Antibody Fv substitutions against an ArnR1-like winged helix-turn-helix protein

The surface this antibody Fv covers runs across helices, strands and connecting loops of an ArnR1-like winged helix-turn-helix domain-containing protein from Nitrosotenuis, and mixes charged side chains with hydrophobic ones. None of these antibodies has been made or assayed, so every structure and outcome is computed rather than measured.

Target sequence, possibly one domain of the protein: MKTLSHIVKTLVDKGPECKTCLARDTNLNYARLAKHIVWLEKKGLVESKIESSKINIVLTKDGKEFASIISDIS

Starting Fv: VH: EVKLLESGPGLVAPSESLSITCTISGFSSTSFAISWIRQPPGKGLEWLGVIASDGGTAFNSLFKSRLSITRDNSKSQVFLEMDSLQTDDTAMYYCAKIGVTGQFDYWGQGTSVTVSS VL: EIVMTQSPKFMSTSIGDRVNITCKATQNVDADVTWYQQKPGQSPQALIFLADIRYTGVPARFTGSGSGTDFTLTINNVKSEDLADYFCLQSFGLPLTFGSGTKLEIK

Computed backbone of the complex, before any changes:
Amino acid sequence: MKTLSHIVKTLVDKGPECKTCLARDTNLNYARLAKHIVWLEKKGLVESKIESSKINIVLTKDGKEFASIISDIS
Amino acid sequence: EVKLLESGPGLVAPSESLSITCTISGFSSTSFAISWIRQPPGKGLEWLGVIASDGGTAFNSLFKSRLSITRDNSKSQVFLEMDSLQTDDTAMYYCAKIGVTGQFDYWGQGTSVTVSS
Amino acid sequence: EIVMTQSPKFMSTSIGDRVNITCKATQNVDADVTWYQQKPGQSPQALIFLADIRYTGVPARFTGSGSGTDFTLTINNVKSEDLADYFCLQSFGLPLTFGSGTKLEIK
Repeated sequence: MKTLSHIVKTLVDKGPECKTCLARDTNLNYARLAKHIVWLEKKGLVESKIESSKINIVLTKDGKEFASIISDIS
Repeated sequence: EVKLLESGPGLVAPSESLSITCTISGFSSTSFAISWIRQPPGKGLEWLGVIASDGGTAFNSLFKSRLSITRDNSKSQVFLEMDSLQTDDTAMYYCAKIGVTGQFDYWGQGTSVTVSS
Repeated sequence: EIVMTQSPKFMSTSIGDRVNITCKATQNVDADVTWYQQKPGQSPQALIFLADIRYTGVPARFTGSGSGTDFTLTINNVKSEDLADYFCLQSFGLPLTFGSGTKLEIK
């Protein structure tokens, strides 16, 4: 919950991010980050977005709703 | 349980156009990014381009002038169009789902395209 | 465009051997390298992503290493089922680029 909340909040605050940027901004190693963002993708909460020369990670509409819910819980 | 299936013409005459459809199936209708990759006989993989769920695209510059990638999310389909085919465009053509970590997690079985008179 | 230089192009090895396959990028790609195995007549399948993370179900004898520009796939204790082509992919930047491939044959 805390790690997922941190990732999701970071995407709310920063918008679309590359995976290395997201790892840096969340202070997670790639293995931990990958586990969570793969789970978020399977739940339809994140997706890929093409920006400039990168494929970035972005919250979906459902992902933004999820972010609002977990913010209210804490 | 995401599955991808390419459907193409098999044989194309030189200077003609190629159309390939990638049909994506799974229990969720989640939209995701799809790349097209080809493999000439006995050779390596060539990335052609990608389309994100929002319709944004990027292309390999070598093919950019001849390629179009479009999608119809209501049908769970992605389309590759390539113009002005030559014999060296003969290849196995794949669609693949690119994950948010940047790798191709799921590949179609491929569809063979031969360019010959 | 980021070029991935893969070597060797061809390798013949014996069961039980250790094999190293390298990819070198023309610029920093962080850890954004994936290794694929393509068995004869099949589509590629991912072995390792983010340079060193094995996919579920991939045997532990496959390991990945490297970051920045130099990447290695190591196959320890080669088995007959490892007969395949192997490719690296960088996903740091667009266009996405593959290494030219390594054909592994078992003596």

Numbering is sequential along each chain and follows no antibody scheme. Binder residues are marked heavy or light; all others belong to the target. Each variant is built on and compared with the template, the best design so far, and replaces it only by outperforming it.

What does heavy p.Ala33His do in CDR-H1?

Result: Predicted binding is much weaker. Alanine only grazes Ser48, whereas histidine hydrogen-bonds to its backbone. However, heavy Ala52 loses Ile50, and heavy Asp54 loses its salt bridge to Lys49. The larger ring may displace neighboring CDR-H2, costing more than the new bond returns.

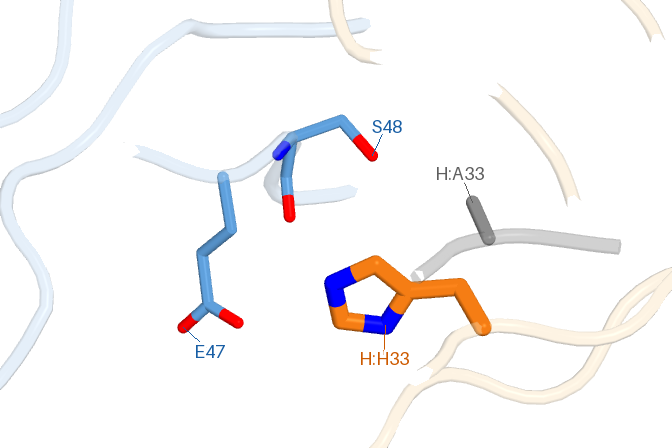
Heavy p.Ala33His beside target Glu47 and Ser48, with the old side chain gray, the new one orange and target residues blue. In every panel, a dashed line is a polar contact in that particular model; only those that persist from model to model count as bonds in the text.

How does light p.Phe92Thr + p.Leu96Trp fare in CDR-L3?

Result: It underperforms in silico. Phenylalanine lies against Lys54 and hydrogen-bonds to it through the backbone, while threonine makes no lasting contact. Tryptophan keeps leucine's contact with Ile55, but light Leu94 loses that residue, and the Lys49 salt bridge and Thr20 hydrogen bond disappear. Either substitution could be responsible.

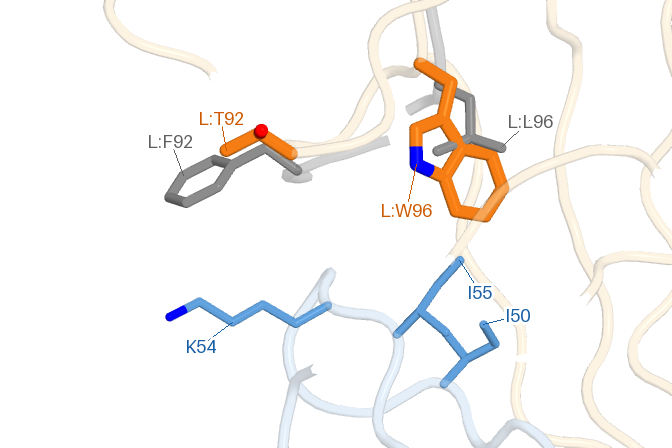
Light p.Phe92Thr + p.Leu96Trp with target Ile50, Lys54 and Ile55.

What follows from heavy p.Ala33Val + p.Ser53Tyr + p.Asp54Glu together with light p.Ile53Phe?

Result: The combination is predicted to be deleterious. Heavy Val33 rests on Ser48, and the hydrogen bond to Glu47 passes from heavy position 53 to heavy Ser31. Heavy Glu54 gives up the Lys49 salt bridge and sits near Glu47, where like charges may repel. In CDR-L2, light Phe53 keeps Ala31 but loses Tyr30. The individual costs cannot be separated.

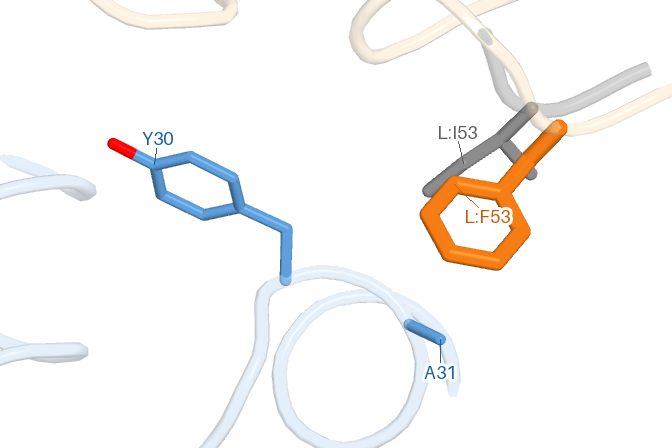
Light p.Ile53Phe with target Tyr30 and Ala31.

What is the effect of heavy p.Asp54Thr in CDR-H2?

Result: Predicted binding is far weaker. Aspartate pairs with Lys49, but the uncharged threonine finds no stable partner. Light Asp30 also shifts from Thr20 toward Tyr30. Because this substitution stands alone, it suggests that the salt bridge is an important anchor.

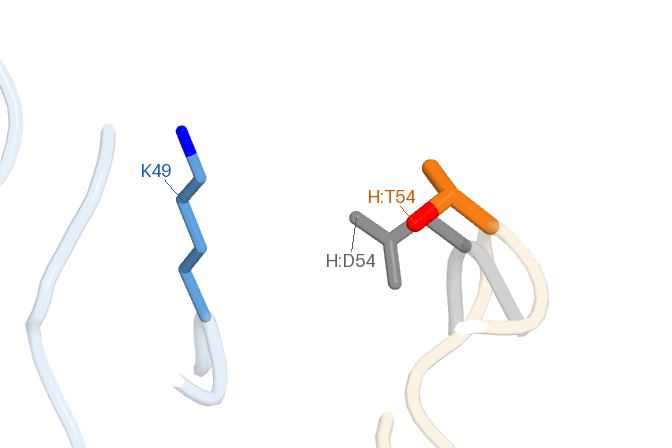
Heavy p.Asp54Thr with target Lys49.

How does heavy p.Ser31Lys + p.Ser53Ala compare when joined by light p.Asp32His + p.Phe92Leu?

Result: This variant underperforms in silico. Heavy Lys31 only brushes Glu47, and heavy Ala53 cannot supply serine's hydrogen bond to it. In CDR-L1, light His32 touches Lys19 and Tyr30 but lacks aspartate's salt bridge to Lys19, while light Leu92 leaves Lys54. The lost polar pairings plausibly contribute, though no single substitution can be blamed.

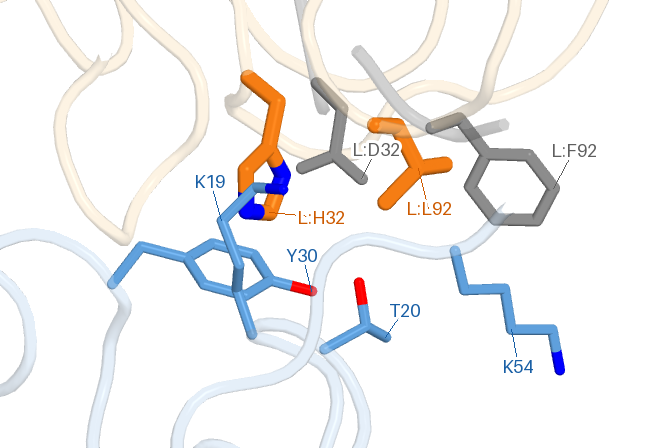
Light p.Asp32His + p.Phe92Leu with target Lys19, Thr20, Tyr30 and Lys54.

What happens with light p.Ile53Val + p.Leu94Thr?

Result: Predicted binding is weaker. Light Val53 loses isoleucine's hold on Tyr30 and Ala31. In CDR-L3, light Leu94 lies along target Ser53, Lys54 and Ile55, with a backbone-to-backbone hydrogen bond to that serine; threonine merely skims the area. Both replacements are smaller, and either may loosen the fit.

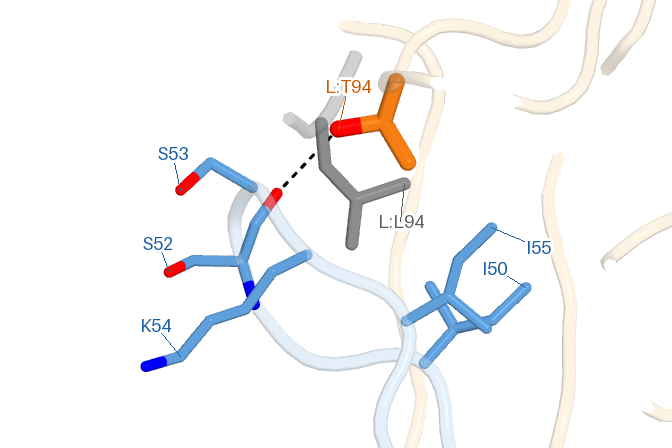
Light p.Leu94Thr with target Ile50, Ser52, Ser53, Lys54 and Ile55.

What does light p.Leu94Val do alone?

Result: It is predicted to be deleterious. Valine touches Ile50 and target Ser53 but loses Lys54, Ile55 and the backbone hydrogen bond. Hydrophobicity alone seems insufficient here, since a shorter side chain that branches near the backbone does not reproduce leucine's fit.

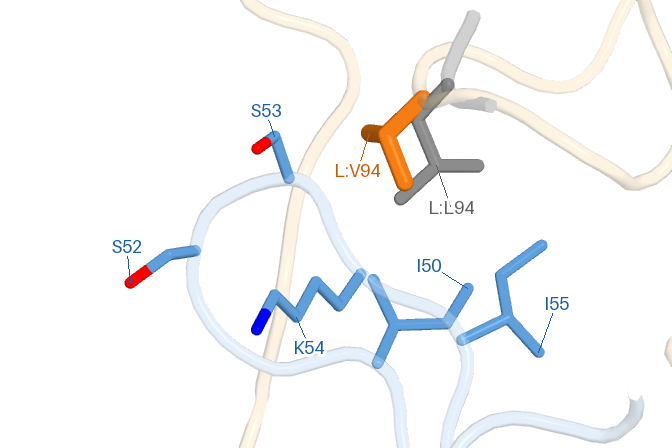
Light p.Leu94Val with target Ile50, Ser52, Ser53, Lys54 and Ile55.

How does heavy p.Thr57Tyr + p.Val100Tyr fare?

Result: It underperforms by a wide margin in silico. In the template, heavy Thr57 is peripheral, near Ile50, while heavy Val100 in CDR-H3 nestles among Ile37, Glu41, Val46 and Glu47. The variant cannot be placed reliably on the target, so its contacts are unknown. Crowding at the valine's site is plausible, but neither tyrosine is tried alone.

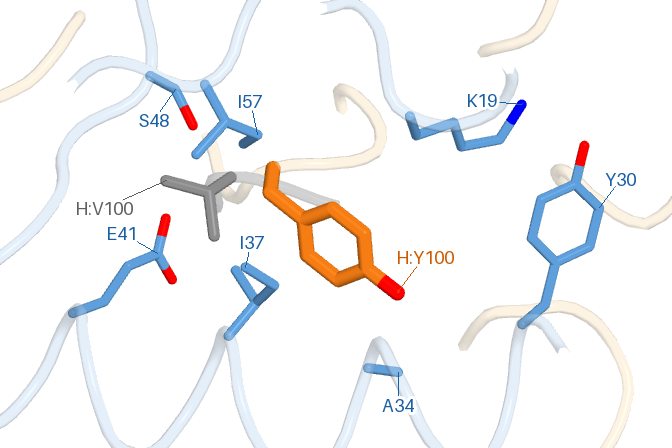
Heavy p.Val100Tyr with target residues including Ala34, Ile37, Glu41 and Ile57.

What is the effect of heavy p.Ser31Arg + p.Ser53Ala?

Result: Predicted binding is stronger, and this variant becomes the template. Where heavy Ser31 scarcely reaches Glu47, arginine forms a salt bridge with it and also touches Thr60. That may outweigh the hydrogen bonds lost between heavy Ser53 and Glu47 and between heavy Thr101 and Lys19. Lysine formed no such bridge in its variant, so charge alone may not suffice, although only the pair's combined benefit is shown.

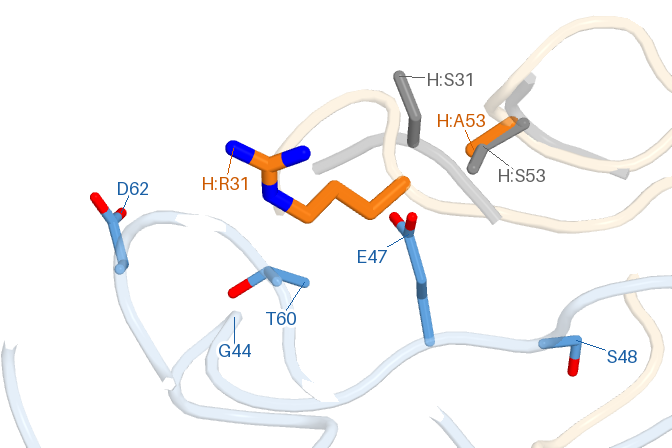
Heavy p.Ser31Arg + p.Ser53Ala with target residues including Glu47, Ser48 and Thr60.

What follows from light p.Leu94Glu?

Result: The substitution is predicted to be deleterious. Glutamate makes only glancing contact with target Ser53, Lys54 and Ile55, loses the backbone hydrogen bond and forms no salt bridge with the lysine. As with threonine and valine, the likely cost is leucine's close fit along this stretch.

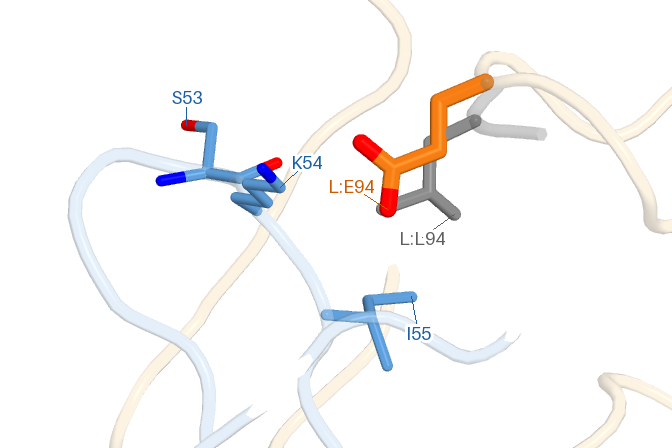
Light p.Leu94Glu with target Ser53, Lys54 and Ile55, the old binder overlaid on the new pose.

How does heavy p.Val100Ile compare when paired with light p.Leu96Pro?

Result: Predicted binding is much weaker. Isoleucine keeps valine's partners and adds Val38 and Ile57, but proline loses leucine's contact with Ile55. The salt bridges to Glu47 and Lys49 both vanish. Proline may distort CDR-L3, or the larger isoleucine may shift the heavy chain; the pairing leaves this open.

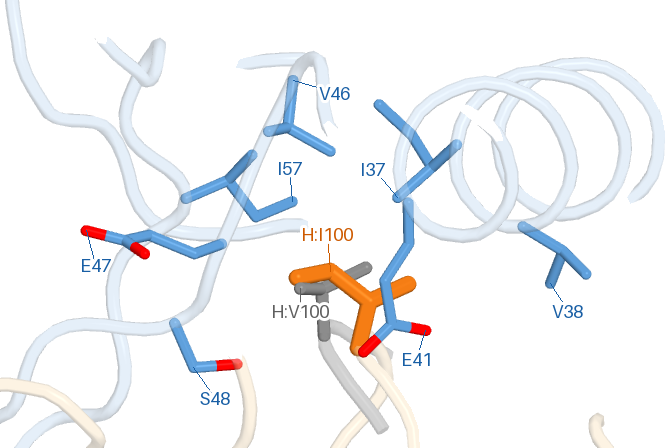
Heavy p.Val100Ile with target residues including Ile37, Val38, Glu41, Val46 and Ile57.

What does heavy p.Ile98Leu do in CDR-H3?

Result: It outperforms the template in silico and is carried forward. Both isomers make only marginal contact with Glu41, Ser48 and Ile55, so direct contacts do not explain the gain. Nearby, heavy Val100 now reaches Ile57 and heavy Thr101 reaches Ile37, suggesting that the loop settles better against the target.

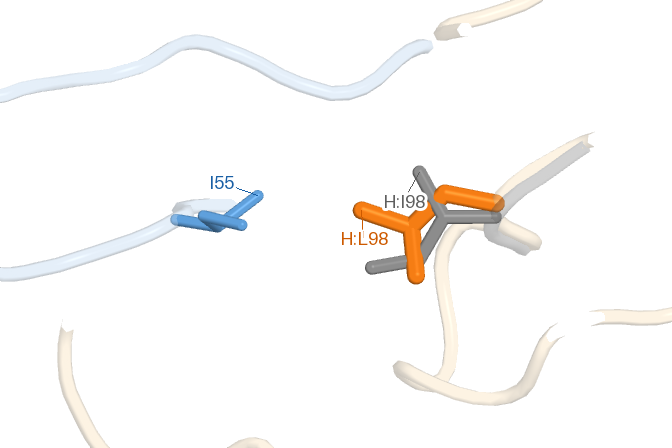
Heavy p.Ile98Leu with target Ile55.

What happens with heavy p.Thr57Lys together with light p.Asp30Glu?

Result: The pair is predicted to be neutral, so the template stays. Lysine, like threonine, hardly meets Ile50. In CDR-L1, glutamate preserves aspartate's hydrogen bond and close contact with Thr20, which appears to accept either acid.

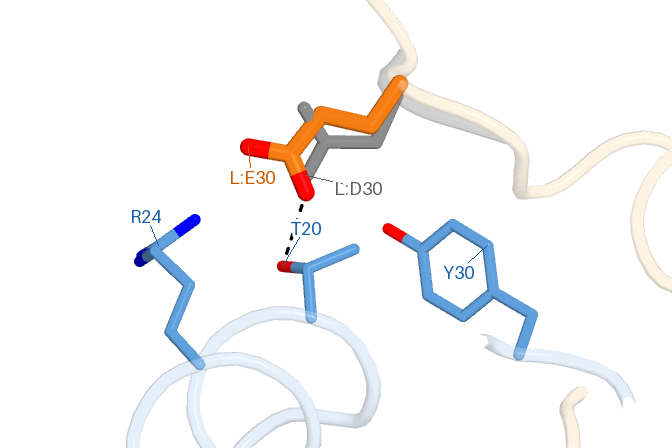
Light p.Asp30Glu with target Thr20, Arg24 and Tyr30.

How does heavy p.Ala52Val + p.Gly99Gln fare alongside light p.Asp30Glu + p.Ile53Val?

Result: The set is predicted to be beneficial, and all four substitutions enter the template. Heavy Val52 keeps Ile50 and adds Ser48, while heavy Gln99 reaches Val38, which glycine does not. Light Glu30 holds Thr20. Light Val53, which lost contact in the earlier threonine variant, here touches Tyr30 as well as Ala31. Heavy Asp105 also no longer sits close to the like-charged Glu41. Fuller packing and less repulsion may both help, but no substitution earns the credit alone.

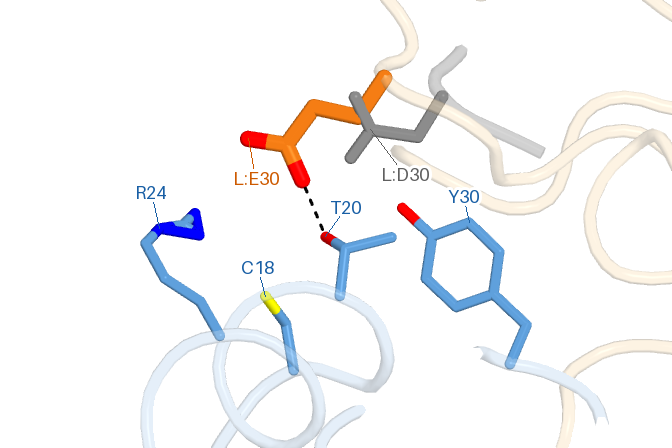
Light p.Asp30Glu with target Cys18, Thr20, Arg24 and Tyr30.

What is the effect of heavy p.Gly56Asp in CDR-H2?

Result: Predicted binding is essentially unchanged, and the substitution is not kept. Aspartate leans against Ile50, which glycine only approaches, but a charged group probably gains little from a hydrophobic partner.

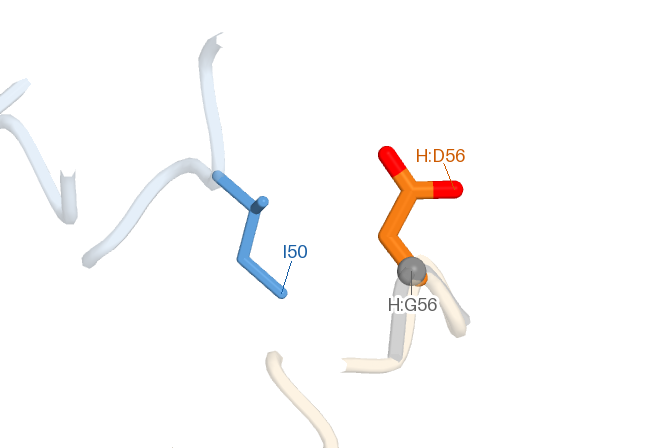
Heavy p.Gly56Asp with target Ile50.

What follows from light p.Phe49Trp in the framework?

Result: It performs about as well as the template in silico and is not adopted. The larger ring keeps Ala34 and adds Val38, but heavy Gln99 loses Val38, heavy Val100 exchanges Val46 for Ser48, and light Val53 loses Tyr30. The gains and losses appear to cancel.

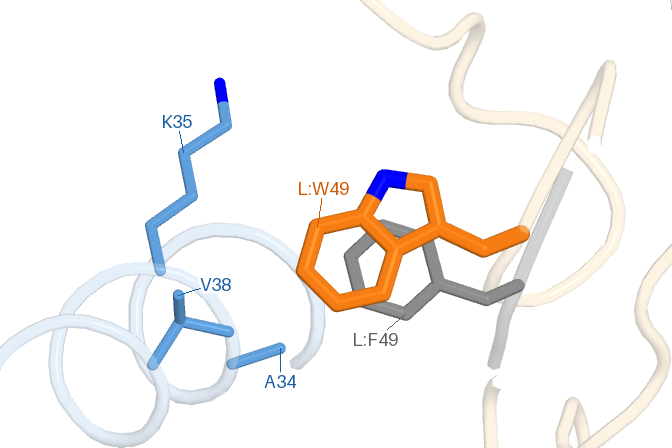
Light p.Phe49Trp with target Ala34, Lys35 and Val38.

The best design overall carries heavy p.Ser31Arg + p.Ala52Val + p.Ser53Ala + p.Ile98Leu + p.Gly99Gln and light p.Asp30Glu + p.Ile53Val. Its predicted binding is much stronger than that of the starting Fv, and its interface is modelled with confidence.

Final Fv: VH: EVKLLESGPGLVAPSESLSITCTISGFSSTRFAISWIRQPPGKGLEWLGVIVADGGTAFNSLFKSRLSITRDNSKSQVFLEMDSLQTDDTAMYYCAKLQVTGQFDYWGQGTSVTVSS VL: EIVMTQSPKFMSTSIGDRVNITCKATQNVEADVTWYQQKPGQSPQALIFLADVRYTGVPARFTGSGSGTDFTLTINNVKSEDLADYFCLQSFGLPLTFGSGTKLEIK

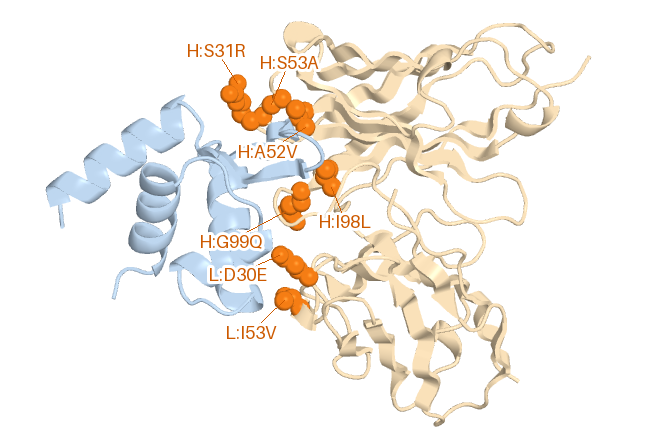
The whole final complex, target pale blue and binder pale orange, with side chains that differ from the start as orange spheres.

Against this target, the predictions favor charge partners around a closely fitted hydrophobic patch. Heavy Asp54 pairs with Lys49, heavy Arg31 with Glu47 and light Asp32 with Lys19, the first being the best supported by a lone substitution. Either acid at light position 30 serves Thr20.

The patch around Ile37, Val46 and Ile57 takes the compact heavy Val100, with leucine preferred at nearby heavy position 98. Heavy Val52 covers Ser48 and Ile50, and heavy Gln99 meets Val38. Light Leu94 suits target Ser53, Lys54 and Ile55 better than any replacement tried, with light Phe92 alongside on Lys54. An aromatic ring at light position 49 covers Ala34, and aliphatic side chains at light positions 50 and 53 cover Tyr30.

The predictions argue against histidine at heavy position 33, threonine at heavy position 54, and shorter or acidic side chains at light position 94. Tyrosine at heavy position 100 and proline at light position 96 are suspect, though tried only in combinations. Above all, they disfavor extra contacts that come at the expense of existing salt bridges.